Sequence variants of a minibinder against a DUF4410 domain-containing protein

The target is a DUF4410 domain-containing protein, represented by this sequence: MRAAMLSAALLLSLAQTALATPALAAPVVAEIKVSVGPDLAKKADTIGTREFDLLATDLKRSIARKLPPRPGGGTLTLVIEDAKPNRPTAQQMSKTPGLSMESFGVGGARISGVYVAPGGARTPIDYSWYESDIRQARYGATWSDAETAFDKLAVRLSKDQFGPR

The starting minibinder has this sequence: QEKFTVYIPEKKITEEDEKINRILAKHGFEVWFNPEGEDNEELKELLKEIKALFRENGGSEENDEDFVRRLRRLLRRRR

Structure prediction before any mutation:
């Protein structure tokens, strides 16, 4: 009776482990394209256009850490639809009296896009994350929360989780 | 949607400040915390008005729609 119970538990454990491991294969990516969306671009006078290049570079790097580009992979096209800083940008400080490098707020980002597999199948992407605890934002650099959103997206994509969040 | 910028000139962020920030963020306001905001008396007066309004509305995150409606009215008058 003990031997039969142990055998059944072992088989169930192995089955559960196998199902959890192979079900979420990472997509293969050959190219990562990142751009700034129209709504964020309209904030150029507030945020500053230099910041858009930094954000696009940061998103691309965050994705590449989890999904290193490989020959023969698909194309991942991402759009930064929104980004909120934790610290005022240089442009904001120059235009708004009372803002300084000591000022802070909650930040985050929203990213949309599409993954096109080598066979042409298209999978849409829509992800956002914004910090809700101002105490966490106090210690961040200008784009710390946006970078957190980028890292969270990268982890999701590495697990083949493209659904809206 | 109207974009409003709110500055909180506080050296120490209180639980009340966190509640207000969550409501404002939920409703699309831009909020900055300025620990060294003593140089802007207009912003200090605005913060006092916001806190008074929040307390008049029950001092909680419930019924935040009424608070936000009244806050938008307040901010339009000061524009």

All structures and outcomes described here come from computation, and none has been measured experimentally.

The first variant carries Y7I, which I would call a predicted winner for binding the target. In the binder's first strand, Y7 lies against target L99, whereas isoleucine meets both L99 and G98. Binder E36 also gains contact with target E102, while binder N34 loses its hydrogen bond to target S103. A compact aliphatic side chain may fit this loop better than a phenol ring. The variant becomes the current lead.

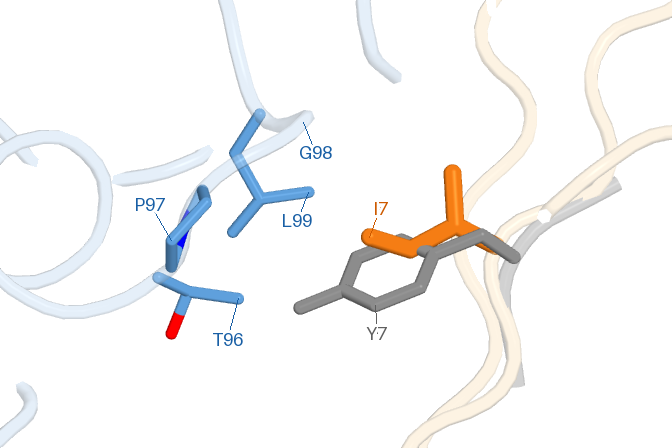
Y7I is shown beside target G98 and L99, with the old side chain gray, the new one orange and target residues blue. Each close-up shows one of several predicted models, with close polar atoms joined by dashes; the text follows the consensus of the predictions, so the two can differ.

If V31W/W32V is tested, it is predicted to come out far behind the current lead. In the binder's second strand, V31 only grazes target F104 and G105, while W32 spreads across target P85 to P88, L99 and S103 to G105. The variant cannot be placed reliably on the target. Moving the indole along the strand probably turns it away from this surface, although either edit could be responsible.

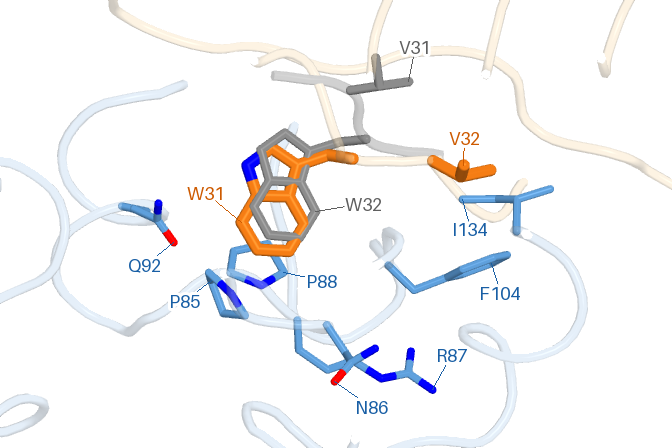
V31W/W32V is shown with target P85 to P88, Q92, F104 and I134.

Should the binder carry I13M/E18Y, its predicted affinity falls. Methionine keeps the contacts that I13 makes from a binder loop to target F104 and I134. In the binder's first helix, tyrosine still touches target I134 and R135, but lacks the salt bridge from E18 to R135. Binder R22 now lies near the like charge of target R135, and binder W32 loses target G105. Any of these changes may contribute.

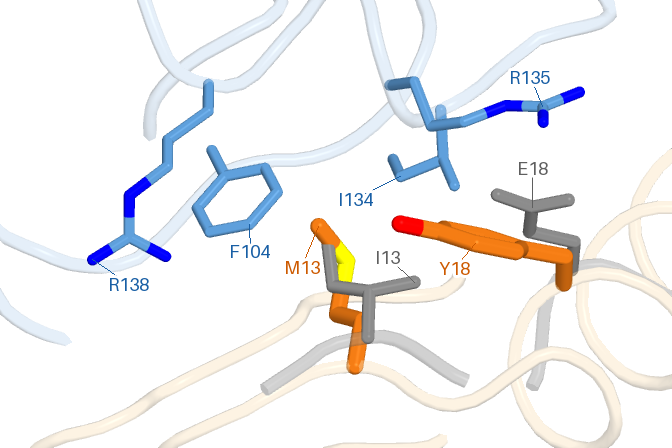
I13M/E18Y is shown with target F104, I134, R135 and R138.

For E18K/E30P, binding is expected to fall sharply. In the current lead, binder E18 pairs with target R135, and E30 in the binder's second strand hydrogen-bonds to target Q92. No dependable bound arrangement emerges for the variant. Lysine may repel the arginine, and proline, which lacks a backbone amide hydrogen, may disrupt the strand, but the effects cannot be separated.

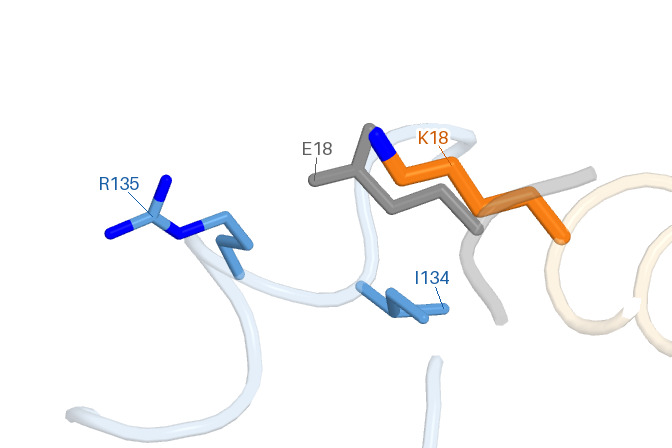
E18K is shown with target I134 and R135.

I would call N21F neutral for predicted binding. From the binder's first helix, asparagine only brushes target V106, S132 and I134, whereas phenylalanine rests against V106 and I134. The ring suits these nonpolar neighbours chemically, yet brings no evident advantage and is not retained.

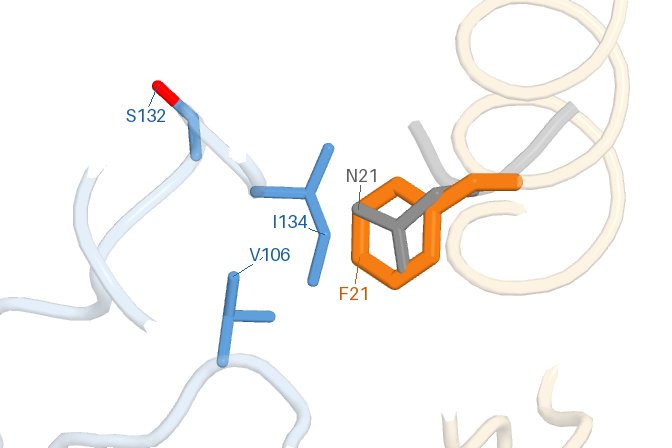
N21F is shown with target V106, S132 and I134.

If A25V/I50L is tested, it is expected to finish ahead of the current lead. A25, in the binder's first helix, makes no lasting target contact, but valine reaches target V106, and binder N21 settles against target I134. Position 50, in the binder's second helix, stays off the interface with either side chain. The added nonpolar packing is a plausible cause, though an effect of I50L within the binder cannot be excluded. Both edits are carried forward.

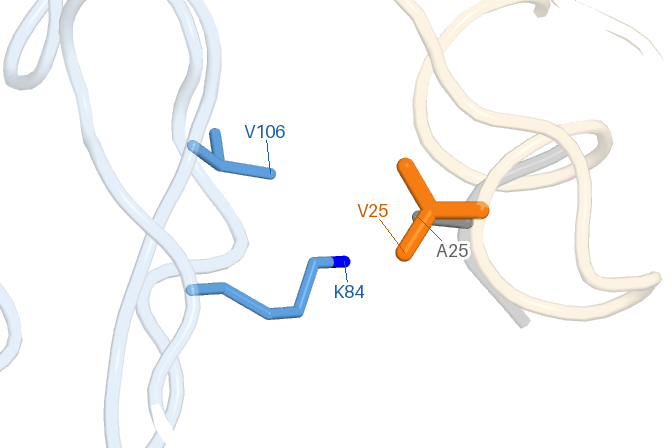
A25V is shown with target K84 and V106.

Should the binder carry F54Y, its computed affinity holds steady. Neither ring engages the target from this position in the second helix, so the added hydroxyl presumably has little to offer binding. The current lead keeps F54.

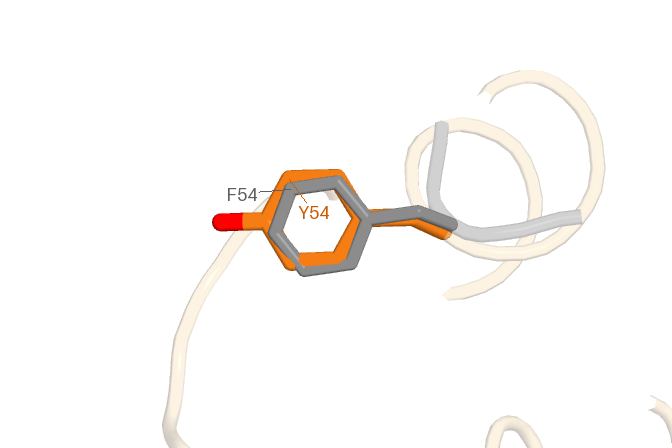
F54Y is shown with no target residue near enough to be drawn.

For E18V, binding is expected to rise. The binder's glutamate touches target I134 and forms a salt bridge with target R135, but also sits near the negative charge of target D133. Valine lies against both D133 and R135. Binder I13 gains target R135 and binder R22 gains target S132, while binder I7 loses target G98. Relief of repulsion, together with closer packing, may outweigh the lost salt bridge. Tyrosine also removes the charge, so the setback with I13M/E18Y may reflect its bulk or the accompanying edit. E18V joins the current lead.

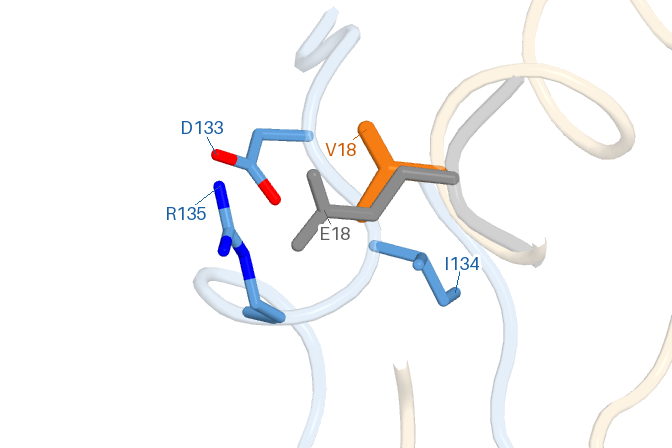
E18V is shown with target D133, I134 and R135.

I would call V31W alone a heavy loser for predicted binding. Like valine, tryptophan at this strand position makes only marginal contact with target F104 and G105, so the contacts do not explain the loss. The large ring may instead disturb the binder's own packing.

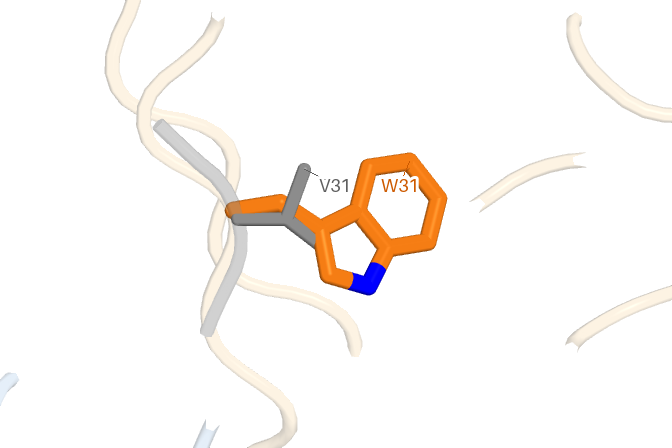
V31W is shown with no target residue close enough to appear.

If N21M/W32I is tested, it is predicted to trail the current lead by a wide margin. Methionine at binder position 21 preserves the contact with target I134. At position 32, however, isoleucine keeps only target L99, giving up N86 to P88 and S103 to G105, and binder I7 loses its hold on L99. Removal of the broad indole is the likelier cause, although it is not isolated here.

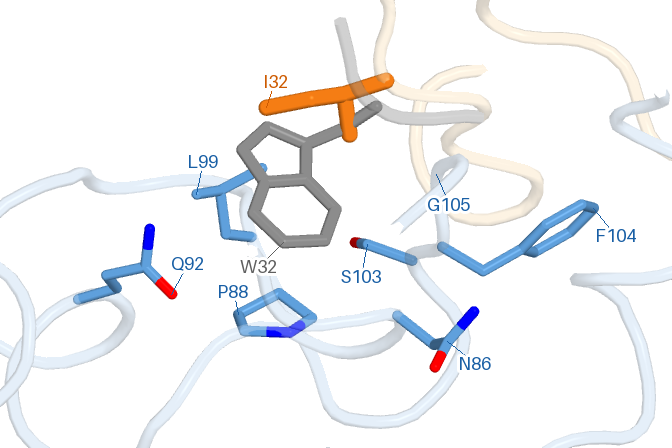
W32I is shown with target N86, P88, L99 and S103 to G105.

Should the binder carry N21H, its modelled affinity drops. Histidine adds target V106 to the existing contact with I134, binder I7 regains target G98, and binder N34 hydrogen-bonds to target S100. Against this, binder I13, V18 and R22 lose target R135, D133 and S132, respectively. The ring may unsettle the first helix, but size alone is a weak explanation, since phenylalanine is tolerated in an earlier lead.

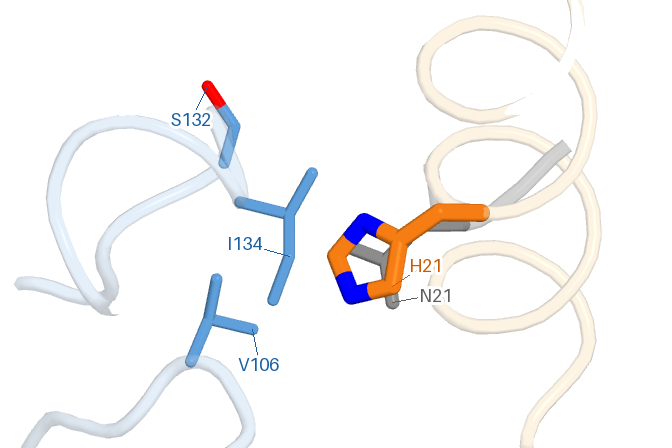
N21H is shown with target V106, S132 and I134.

For W32V/F33W, the prediction is a steep fall in binding. Tryptophan at binder position 33 preserves phenylalanine's backbone hydrogen bond with target F104 and its packing against F104 and I134. Valine at position 32 retains only target L99 and S103, and binder I7 again loses L99. The loss probably stems from removing W32, for which a neighbouring tryptophan appears to be no substitute.

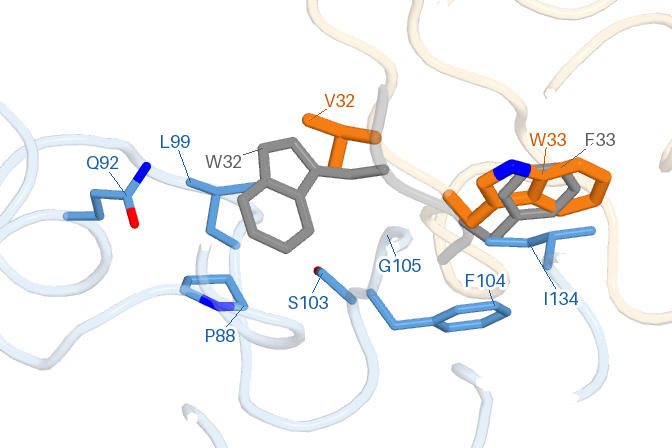
W32V/F33W is shown with target P88, L99, S103, F104 and I134.

I would judge F33V neutral for predicted binding. Valine keeps the backbone hydrogen bond to target F104 and still touches F104 and I134. Binder I13 loses both of those residues, while binder I7 gains target G98. Backbone pairing may matter more here than an aromatic ring. The current lead retains F33.

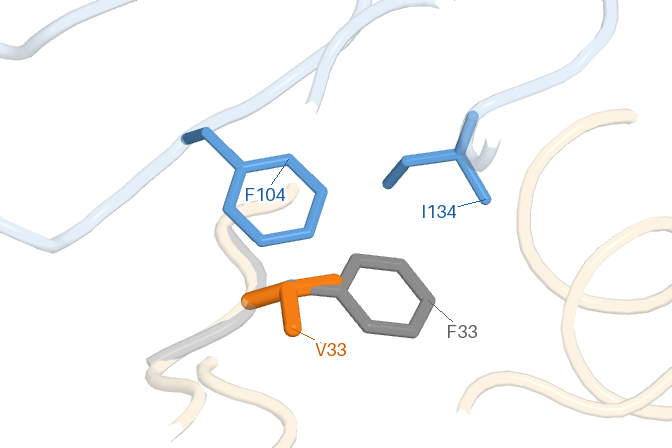
F33V is shown with target F104 and I134.

If P35T is tested, it is expected to come out level with the current lead. In the loop after the binder's second strand, threonine keeps proline's contact with target F104 and adds packing and a hydrogen bond to target R138. The backbone of binder K11 loses its own hydrogen bond to R138, so the changes may cancel. The edit is not kept.

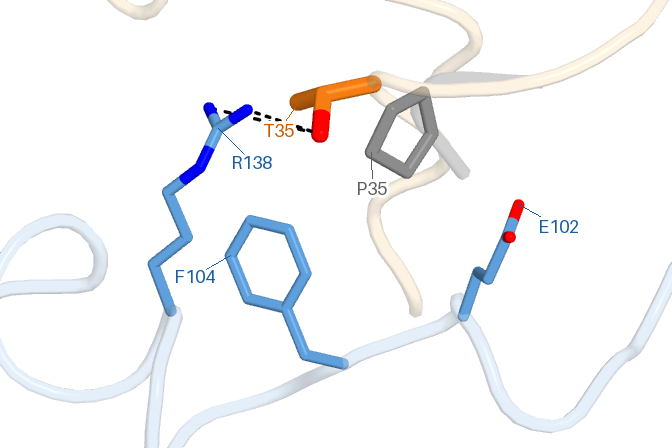
P35T is shown with target E102, F104 and R138.

Should the binder carry I7V, its predicted affinity stays about the same. The shorter branched side chain still reaches target L99, which may be all this position requires. Binder N34 gains a hydrogen bond to target S100 and binder P35 meets target E102, while binder W32 loses target S103. I7 is retained.

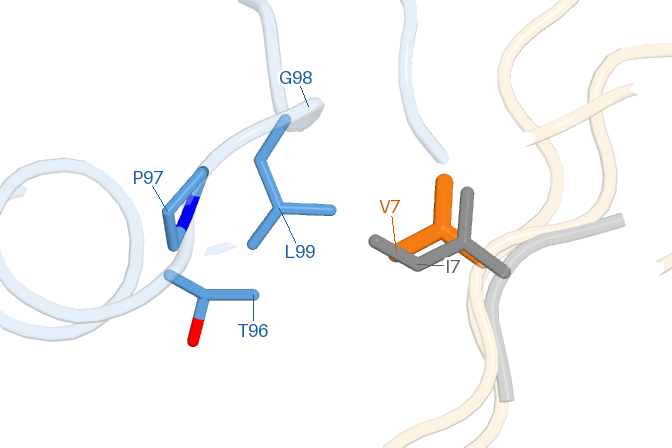
I7V is shown with target T96 to L99.

The best design overall carries Y7I/E18V/A25V/I50L and is predicted to bind far better than the start, with a confidently modelled interface. Its sequence is: QEKFTVIIPEKKITEEDVKINRILVKHGFEVWFNPEGEDNEELKELLKELKALFRENGGSEENDEDFVRRLRRLLRRRR

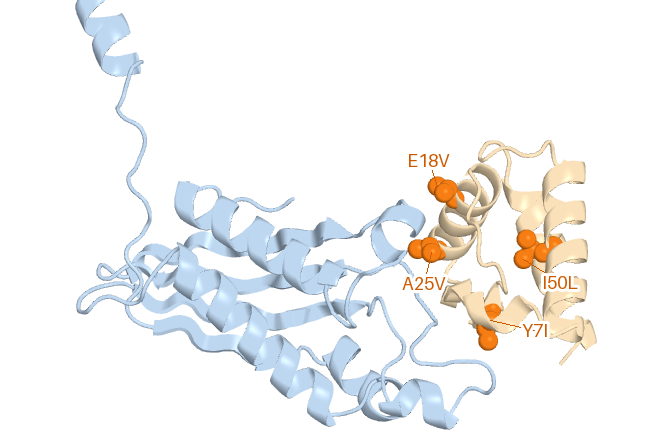
The final complex is shown with the target pale blue, the binder pale orange and the side chains of Y7I/E18V/A25V/I50L as orange spheres.

The predictions favour a binder that covers this target's loops with mostly nonpolar side chains. Its second strand carries the interface, with W32 spanning target N86 to P88, L99 and S103 to G105, and position 33, as phenylalanine or valine, pairing with the backbone of target F104. Branched aliphatic residues are favoured at binder position 7, against target L99, and at position 18, between the opposite charges of target D133 and R135. Valine at binder position 25 may also help, although it is assessed only with I50L and its contact with target V106 does not persist in the final model. Binder I13 and P35 complete the packing around target F104, with threonine tolerated at 35.

The predictions disfavour tryptophan at binder position 31, histidine at 21, and the pairs I13M/E18Y and E18K/E30P. Every variant lacking W32 also fares far worse, though each carries a second edit. Added contact alone, as with N21F, does not ensure better predicted binding.